Changes at the interface of a nanobody and an anaerobic ribonucleotide reductase activase

The target is the anaerobic ribonucleoside-triphosphate reductase-activating protein from Bacteroidales, or possibly one domain of it.

Target sequence: MEESIIRVIDIVPGTSVDGPGLRTSIYVAGCRHRCAGCHNPQTWDFSQGVEMTVSDIMEVIEENGFNVTLTGGDPLYSLPAITPLVIAVAKAGYTIWLYTGFTYSRLLELPGIEKILPYIEAIVDGPFEADKRDASLHFRGSSNQRIIDVKKSLASGEVVTFEY

The binder is a nanobody, numbered here sequentially along its chain.

Starting nanobody sequence: QVQLVESGGGLVQAGGSLRLSCAASGYTFGIFGNGWFRQAPGKEREGVAAMMRYLGTPLYADSVKGRFTISRDKGKNTVYLQMDSLKPEDTATYYCAALKAGGGGIEVDQWGQGTQVTVSS

Predicted structure:
């Protein structure tokens, strides 16, 4: 059985800007969104990334010992590949935050999303929008983005957000 | 103020080699990833090679794989691009860049001023 391969831009071992406390932030390669500010003409497109197995990534996470954020391009463009990682991280006892350019209503329509949602504490949804940039926001770049409380949203059937 | 200064450009015949250097002042390379970009006349600036801060595994544009090698010497605050088997289509101004991982992908934080590479047929 082949282990899942994830294309990774970088892994930041302890950051305070991608969720509460210090977190290991995994920057997954690949983004097909056309959001303002995501595409700089001078920005290198690293759609290839560095190939890493789930085991490779778990070694980094467990060495650091912090809770985990999935971000980068957009992890949901690699949903089948990241699903085993999400499960492994959760089973190891770490909380998970996920950044995506999909809105919550759109991501619920993705095939296979149900396999990871129970393991995710928060989703920061929506594309970055430069005309709505607000540097005072915690864990978000622009005011259209939300911090979704995944557990409460699933339980209620409506969008419930965290307050930060 | 942070400065990135490229050197090592010049005129070379096709099939030859050049080694570009990028020296940093005002910051430590270990804070950022590093990259090389190039721009030919009339074309958009394009990425050539990169090394991110923590993983450090080199990434290359398909057009240069197997011919170019990026490397970094943290002791000298210098990043290099070894360019072998040069072709006329490699002619461009080459720019060093400081890179960071952002929410939308890889971003250039700082540009160098550029060095000219001309490959004659």
């Amino acid at each position: 059985m082949e282990e899942s391969i994830i294309r990774v831009i970088d892994i930041v071992p302890g950051t305070s800007v991608d969720g509460p406390g210090l977190r290991t932030s995994i920057y997954v390669a690949g983004c097909r969104h056309r959001c303002a500010g995501c595409h700089n003409p001078q920005t290198w497109d690293f759609s290839q990334g560095v190939e890493m197995t789930v085991s490779d990534i778990m070694e980094v996470i467990e060495e650091n010992g912090f809770n985990v954020t999935l971000t980068g391009g957009d992890p949901l463009y690699s949903l089948p590949a990241i699903t085993p990682l999400v499960i492994a991280v959760a089973k190891a006892g770490y909380t998970i935050w996920l950044y995506t350019g999909f809105t919550y209503s759109r991501l619920l329509e993705l095939p296979g999303i149900e396999k990871i949602l129970p393991y995710i504490e928060a989703i920061v949804d929506g594309p970055f929008e430069a005309d709505k940039r607000d540097a005072s926001l915690h864990f978000r770049g622009s005011s259209n983005q939300r911090i979704i409380d995944v557990k409460k949203s699933l339980a209620s059937g409506e969008v419930v957000t965290f307050e930060y | 103020q942070v400065q990135l200064v490229e050197s090592g450009g010049g005129l070379v015949q096709a099939g030859g080699s050049l080694r570009l250097s990028c020296a940093a002042s005002g910051y430590t390379f270990g804070i950022f990833g590093n990259g090389w970009f190039r721009q030919a006349p009339g074309k958009e600036r394009e990425g050539v090679a990169a090394m991110m801060r923590y993983l450090g595994t080199p990434l290359y544009a398909d057009s240069v794989k197997g011919r170019f090698t990026i490397s970094r010497d943290k002791g000298k605050n210098t990043v290099y691009l070894q360019m072998d088997s040069l072709k006329p289509e490699d002619t461009a101004t080459y720019y060093c860049a400081a890179l960071k991982a952002g929410g939308g992908g890889i971003e250039v934080d700082q540009w160098g001023q550029g060095t000219q590479v001309t490959v004659s047929s």

The structures are computed models, and the effects on binding are estimates drawn from them; none has been tested by experiment.

The first step makes the change M52A in the nanobody's second binding loop, CDR2. It gives a better predicted binder than the starting design and becomes the parent sequence. Met52 lies against Ile9 and Asp10 of the target, while Ala52 keeps only Asp10. Around it the modelled pose shifts: the side chain of the nanobody's Thr57 now hydrogen-bonds to the backbone of target Ile9, and the backbone of Gly47 bonds to target Thr43. Perhaps the smaller side chain lets its neighbours settle better.

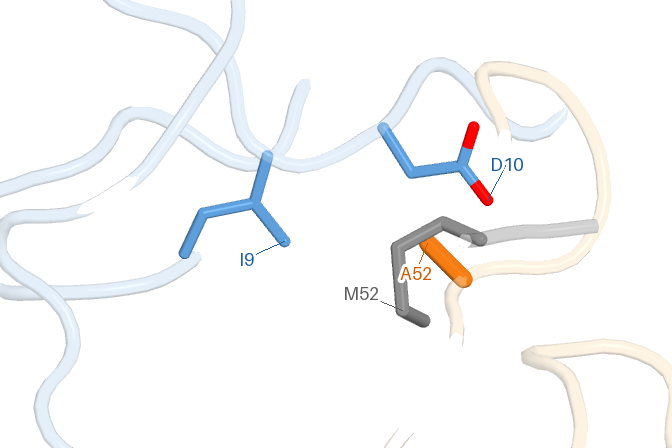
Close-up of M52A, with the old side chain in gray, the new one in orange and the target's Ile9 and Asp10 in blue. These views use one predicted model apiece and draw its polar contacts as dashes; the description keeps to bonds found in a majority of the models.

The next step makes two changes in the third loop, CDR3: L99Y and G104V. The result is a far poorer predicted binder, and the parent sequence stays as it was. Leu99 sits on the target's Trp44; Tyr99 moves to Phe46. Gly104 has no side chain and bonds through its backbone to the target's Asp18 and Thr71; Val104 loses both bonds and touches Phe128 instead. A bulkier residue may fit poorly at 104, but with two changes made together the blame cannot be divided.

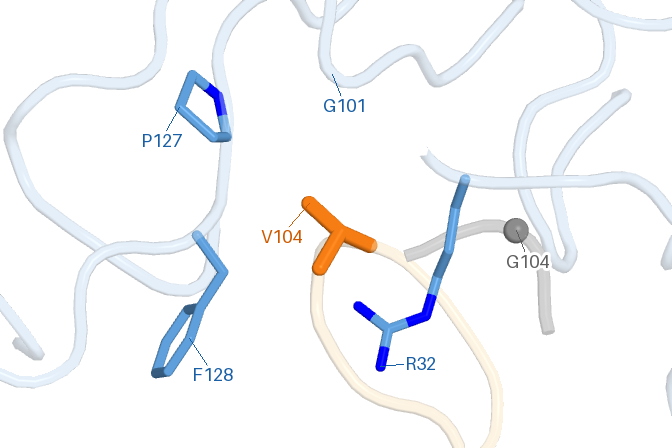
Close-up of G104V, the old binder laid onto the new pose, with the target's Arg32, Gly101, Pro127 and Phe128.

Two CDR2 changes follow, A50V and L59R. The modelled interaction becomes far weaker, so neither is kept. In the parent sequence Ala50 touches the target's Trp44, and Leu59 touches Ile9 and Trp44. Val50 of the nanobody shifts to Phe46. Arg59 reaches Phe46, Gly49 and the target's own Val50, and its side chain hydrogen-bonds to the backbone of Gly49, but it also comes near the target's Arg7. Two positive charges in proximity are a plausible cost, though the pair of changes leaves its share unknown.

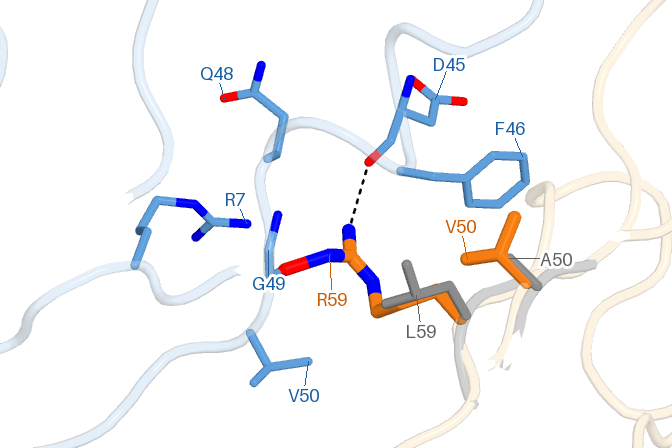
Close-up of L59R and A50V, the old binder laid onto the new pose, with the target's Arg7, Asp45, Phe46, Gln48, Gly49 and Val50.

The change L55V, also in CDR2, comes alone. It makes a far poorer predicted binder and is dropped. Leu55 rests on the target's Val8 and Asp10, and its backbone hydrogen-bonds to Asp10. For Val55 the model offers no reliable placement, so the new contacts cannot be read. Valine is still greasy but smaller, which suggests that the size of leucine matters here.

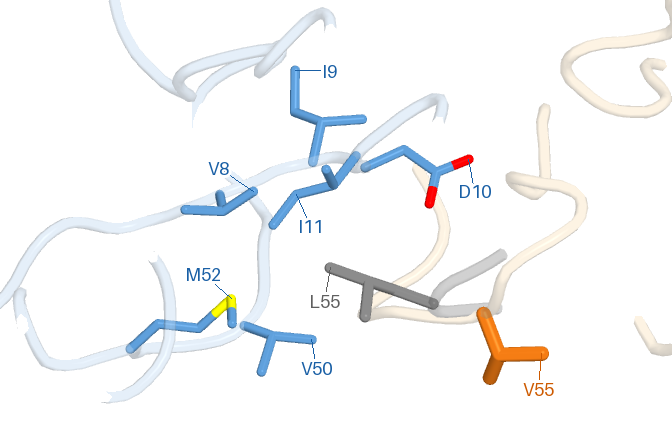
Close-up of L55V, the variant laid onto the earlier design's pose, with the target's Val8, Ile9, Asp10, Ile11, Val50 and Met52.

In CDR3, the next change is E107W. The predicted binding is about level with that of the parent sequence, which is retained. Glu107 makes only slight contact with the target's Arg133, and Trp107 finds no lasting contact at all. With so little resting on this residue, there is probably little to lose, and the bulk of tryptophan gains nothing visible.

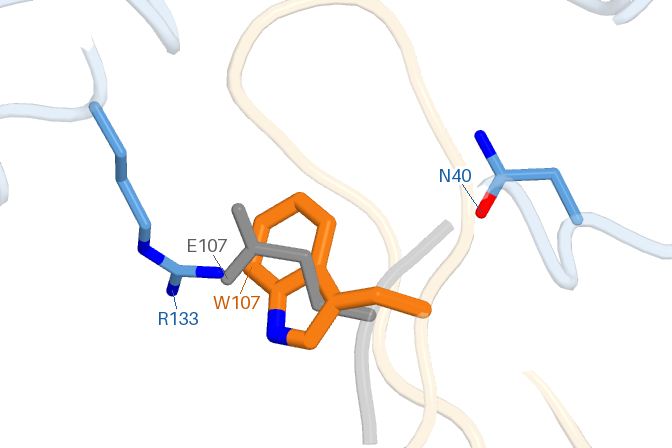
Close-up of E107W, with the target's Asn40 and Arg133.

The change G105R, two residues earlier in CDR3, is a better predicted binder, and Arg105 is carried forward. Gly105 only grazes the target's Tyr27 and Gln42. Arg105 lies against Phe128, a contact that glycine, lacking a side chain, could not supply. The new residue also sits near the target's Arg133, a like charge that is probably unhelpful, so the gain seems to come in spite of it. Elsewhere, the nanobody's Phe32 now touches target Val12.

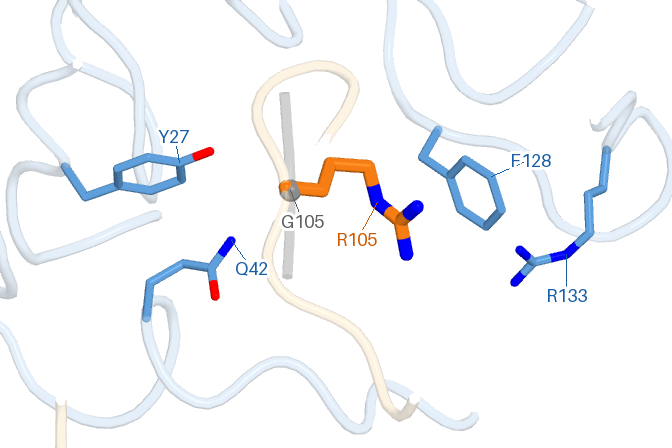
Close-up of G105R, with the target's Tyr27, Gln42, Phe128 and Arg133.

Next door, the change G104K is made by itself. The modelled interaction weakens greatly, and Gly104 stays. Its backbone bonds to the target's Asp18 and Thr71 in the parent sequence, whereas Lys104 has no dependable modelled position. This step tests the position alone, and the likely reading is that a long side chain is hard to accommodate where glycine has none.

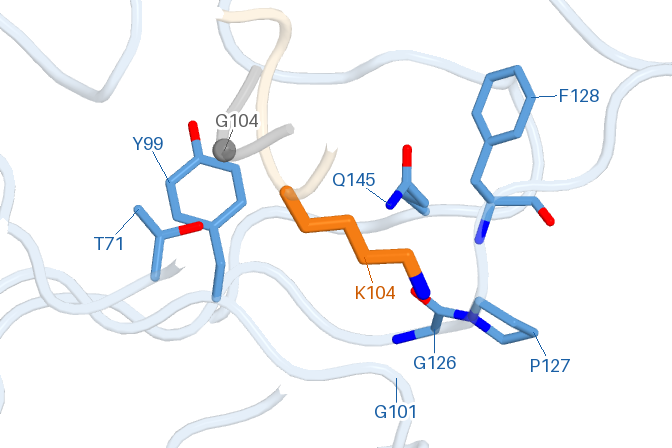
Close-up of G104K, with the target's Thr71, Tyr99, Gly101, Gly126, Pro127, Phe128 and Gln145.

The change G103P, again in CDR3, leaves the predicted binding about the same, and it is not adopted at this step. Gly103 pairs backbone to backbone with the target's Val17 and also bonds through its backbone to Asp18. Pro103 gives up both bonds and rests on Phe139 and Arg140. The position seems to tolerate this exchange without rewarding it.

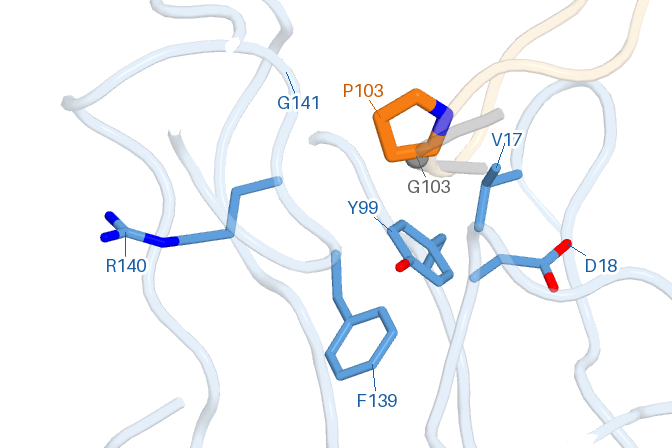
Close-up of G103P, with the target's Val17, Asp18, Tyr99, Phe139, Arg140 and Gly141.

Two changes come together next: L55A in CDR2 and G102M in CDR3. Together they make a far poorer predicted binder, and both are discarded. Leu55 touches the target's Val8, Asp10 and Val50 and keeps its backbone bond to Asp10; Gly102 lies only lightly near Val17, Asp18 and Tyr27. Neither replacement is placed reliably. Alanine offers even less greasy surface than valine at 55, which may matter, but the effect of Met102 cannot be separated.

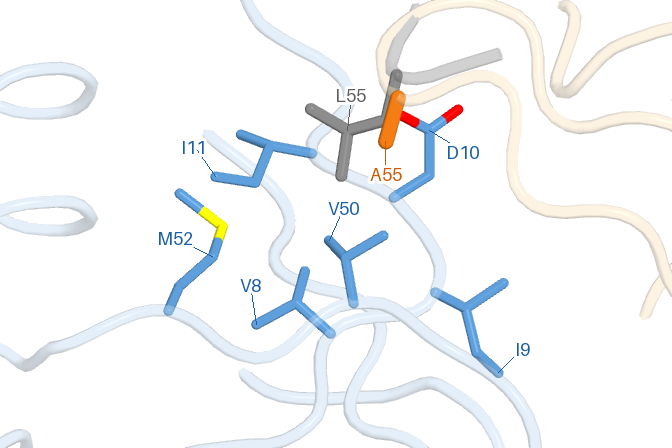
Close-up of L55A, with the target's Val8, Ile9, Asp10, Ile11, Val50 and Met52.

The change G103N returns to CDR3. The outcome is roughly equal to the parent sequence, which stands. Asn103 keeps the backbone bonds to the target's Val17 and Asp18, and its side chain adds hydrogen bonds to the backbone of Phe139 and Arg140 while touching both, as well as Gly141. The contacts do not explain why so many additions bring no predicted gain; the burial of a polar side chain may cost about as much as it returns.

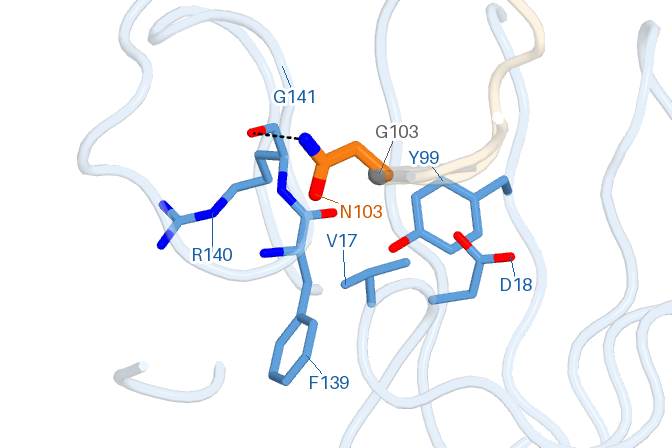
Close-up of G103N, with the target's Val17, Asp18, Tyr99, Phe139, Arg140 and Gly141.

At the same position, the change G103E also scarcely moves the prediction, and glycine remains. Glu103 preserves both backbone bonds and touches the target's Phe139 and Arg140. Glutamate and arginine carry opposite charges, yet the model shows no salt bridge between them, which may be why the charge earns nothing clear.

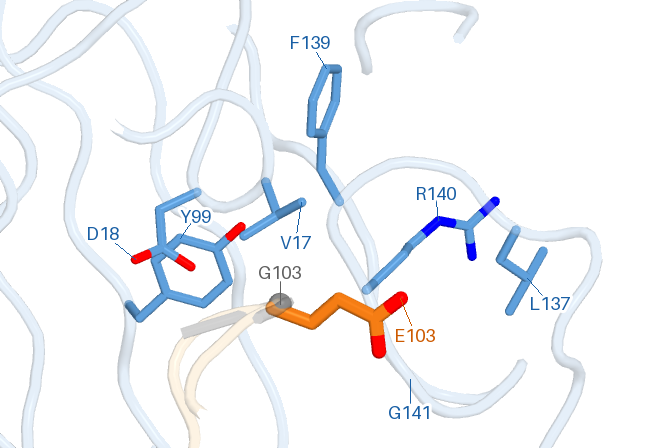
Close-up of G103E, with the target's Val17, Asp18, Tyr99, Leu137, Phe139, Arg140 and Gly141.

The following step pairs Y54F in CDR2 with A101P in CDR3. The pair is a better predicted binder, and both changes enter the parent sequence. Phe54 keeps the backbone bond to the target's Asp10 and the contacts with Asp10, Val12 and Pro13, losing only Ile11. The tyrosine's hydroxyl made no modelled bond to the target, so its removal probably costs little. Ala101 touches Tyr27, while Pro101 touches Val12. Nearby, the nanobody's Phe37 gains contact with the target's Pro41 and Gln42. Which change brings the improvement is unknown.

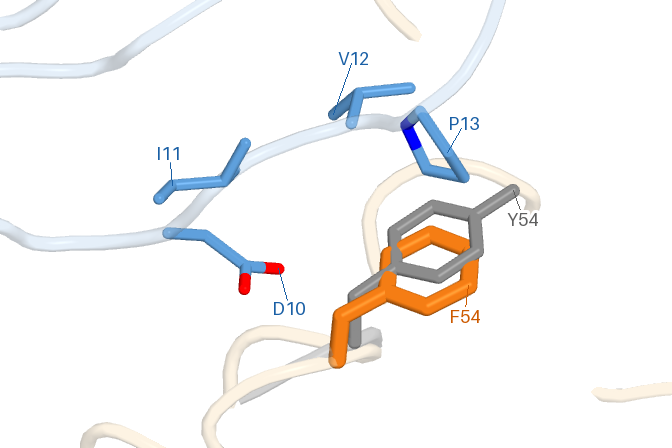
Close-up of Y54F, with the target's Asp10, Ile11, Val12 and Pro13.

Another pair combines P58E in CDR2 with G103P in CDR3. This too is a better predicted binder, and both changes are carried forward. Glu58 stays at the margin, close to the target's Gln48 just as Pro58 was. Pro103 again rests on Phe139 and Arg140 and loses the backbone bond to Asp18; Gly104 loses its backbone bonds to Asp18 and Thr71, and Pro101 moves from Val12 to Thr15. The contacts do not account for the gain. G103P made no clear difference alone in an earlier parent sequence, so the benefit may come from P58E or from the altered surroundings.

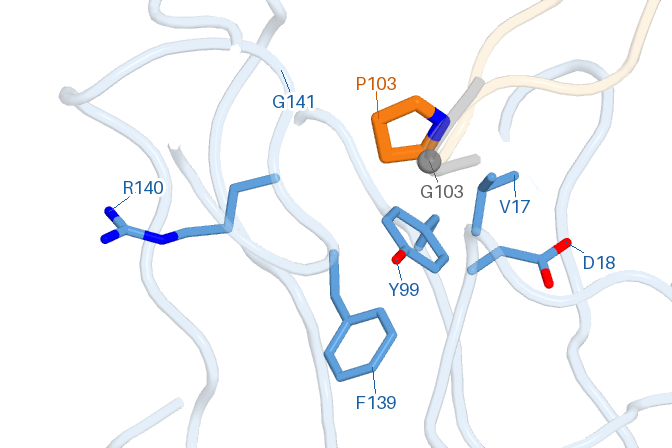
Close-up of G103P, with the target's Val17, Asp18, Tyr99, Phe139, Arg140 and Gly141.

The change L59Q, in CDR2, is a poorer predicted binder, and Leu59 is kept. Leu59 touches the target's Trp44. Gln59 touches Trp44, Phe46 and Gln48, and its side chain hydrogen-bonds to the backbone of Phe46 and Gln48. Despite this richer set of contacts, the nanobody's Ala49 and Tyr60 lose backbone bonds to Trp44 and Asp45. A polar side chain among aromatic ones may cost more than its new bonds repay.

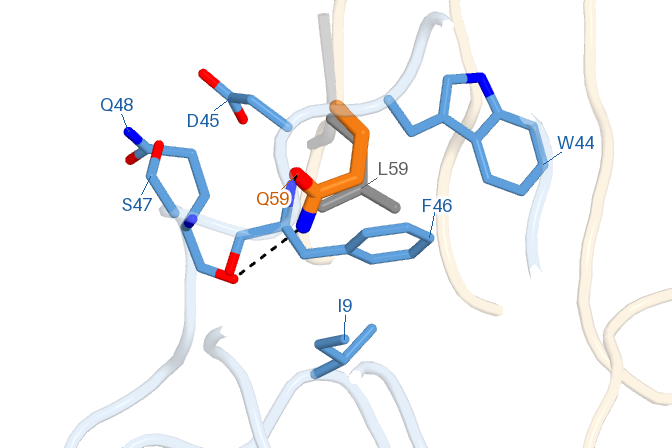
Close-up of L59Q, with the target's Ile9, Trp44, Asp45, Phe46, Ser47 and Gln48.

The next step joins F32V, in the first loop, CDR1, to I106P in CDR3. The modelled interaction is far weaker, and the parent sequence is unchanged. Phe32 touches the target's Asp10, Val12 and Tyr27; the smaller Val32 keeps only Val12. Ile106 touches Gln42 and Phe46 and bonds to Gln42 through its backbone, whereas Pro106 touches only Tyr27. A new salt bridge between the nanobody's Glu107 and target Arg133 does not rescue the design. Lost greasy contact at both positions is a likely factor, in unknown proportion.

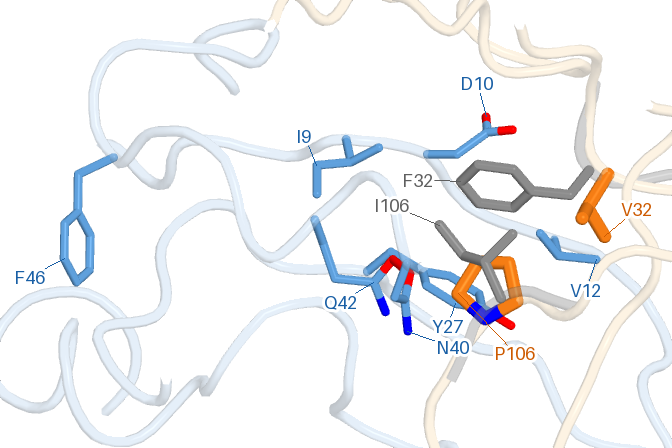
Close-up of I106P and F32V, with the target's Ile9, Asp10, Val12, Tyr27, Asn40, Gln42 and Phe46.

Position 106 is then changed alone, by I106R. This is a far poorer predicted binder, and isoleucine remains. Arg106 leaves the target's Gln42 and Phe46 for Tyr27, and its backbone bonds to Asn40 instead of Gln42. The nanobody's Gly47 also loses its backbone bonds to Pro41 and Thr43. A charged side chain is probably a poor substitute for a greasy one beside Phe46.

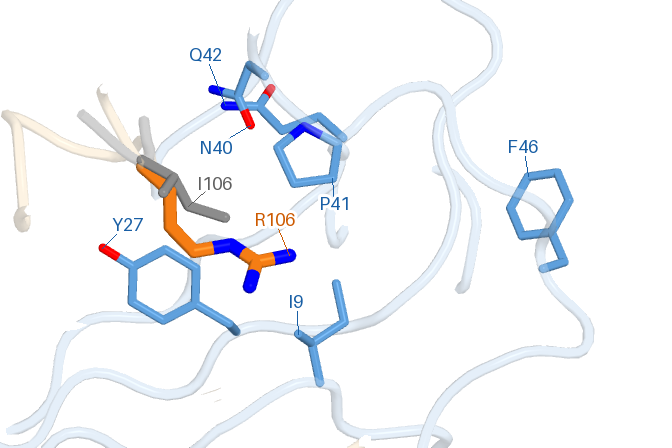
Close-up of I106R, with the target's Ile9, Tyr27, Asn40, Pro41, Gln42 and Phe46.

L55V reappears, now together with P101I. The pair is predicted to bind far less well, and neither change is kept. This time Val55 is placed: it holds the backbone bond to the target's Asp10 and touches Asp10, Ile11 and Val50, but loses Val8. Ile101 touches Val12 and Tyr27, where Pro101 touched Thr15. The shorter reach of valine may again be at fault, though Ile101 could contribute.

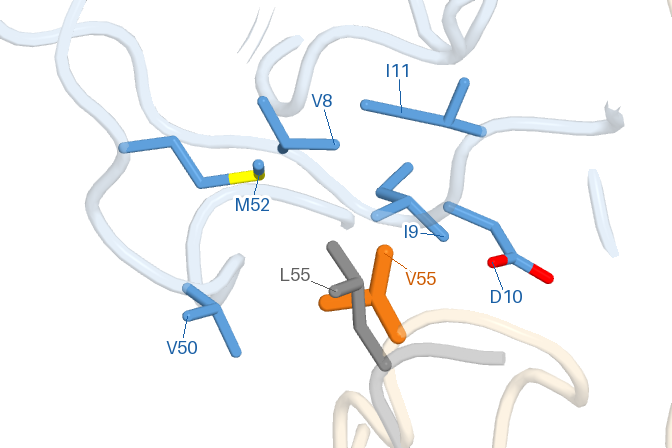
Close-up of L55V, with the target's Val8, Ile9, Asp10, Ile11, Val50 and Met52.

The next step sets I31L in CDR1 beside L55D in CDR2. Predicted binding falls sharply, and the parent sequence holds. Ile31 only skims the target's Val12, and Leu31 has no lasting contact. Asp55 loses everything Leu55 had: Val8, Asp10, Val50 and the backbone bond. A negative charge is a poor match for greasy neighbours and for the target's own Asp10, which probably matters, although the two changes are not separated.

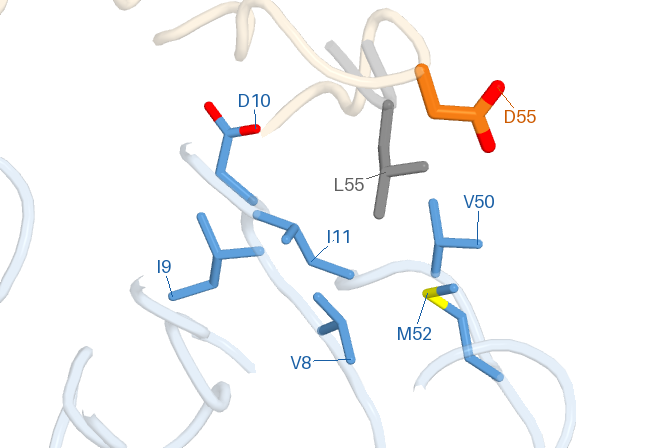
Close-up of L55D, with the target's Val8, Ile9, Asp10, Ile11, Val50 and Met52.

The best design overall is therefore the parent sequence that emerged from the step pairing P58E with G103P. It carries M52A, Y54F, P58E, A101P, G103P and G105R, and it is a far better predicted binder than the starting design.

Final nanobody sequence: QVQLVESGGGLVQAGGSLRLSCAASGYTFGIFGNGWFRQAPGKEREGVAAMARFLGTELYADSVKGRFTISRDKGKNTVYLQMDSLKPEDTATYYCAALKPGPGRIEVDQWGQGTQVTVSS

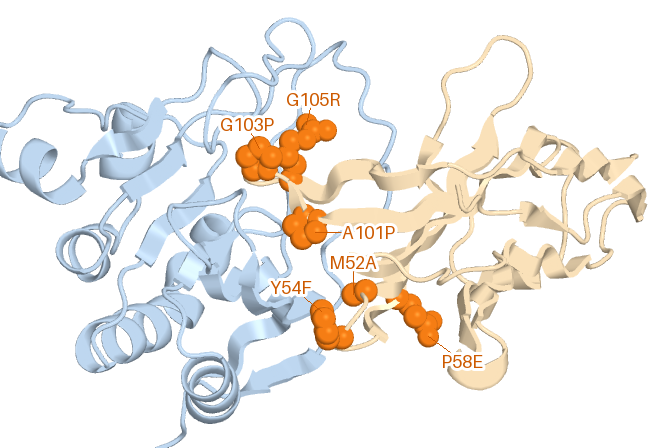
The whole final complex, with the target in pale blue, the binder in pale orange and the side chains that differ from the start as orange spheres.

What this target wants, as far as the predictions show, is a greasy centre closely matched in size. Position 55 of the nanobody is the clearest case: leucine, set against the target's Val8, Asp10 and Val50, is favored over valine, which is predicted to be far worse even alone; alanine and aspartate also fare badly, though they were tried only in company. Position 106 favors isoleucine beside Gln42 and Phe46; arginine alone is far worse, and proline fares badly within a pair. Position 59 favors leucine against Trp44. Glutamine is worse there even with added hydrogen bonds, and arginine, tried only with another change, comes near the target's Arg7.

Small residues matter as well. Position 104 favors glycine: lysine alone is strongly disfavored, and valine fares badly in a pair. Its backbone bonds do not appear essential, however, since the final design lacks them. Position 52 favors alanine over methionine. Position 105, by contrast, gains from arginine lying on Phe128, despite the nearby Arg133.

Other lessons are looser. Phenylalanine at 54 and proline at 101 are favored as a pair, as are glutamate at 58 and proline at 103, without showing which member matters. Alone, position 103 accepts proline, asparagine or glutamate with little effect, and position 107 is similarly indifferent to tryptophan. Positions 31, 32, 50, 99 and 102 were changed only alongside others, so their own preferences remain open, though Phe32 touches Asp10, Val12 and Tyr27 in the final model and is a sensible residue to keep.

For a new binder, the predictions favor keeping leucine at 55 and 59, isoleucine at 106 and glycine at 104, and seeking gains at the edge, as Arg105 does. They advise against placing charge in the greasy centre, trimming Leu55, or trusting a longer list of contacts to mean a better predicted binder.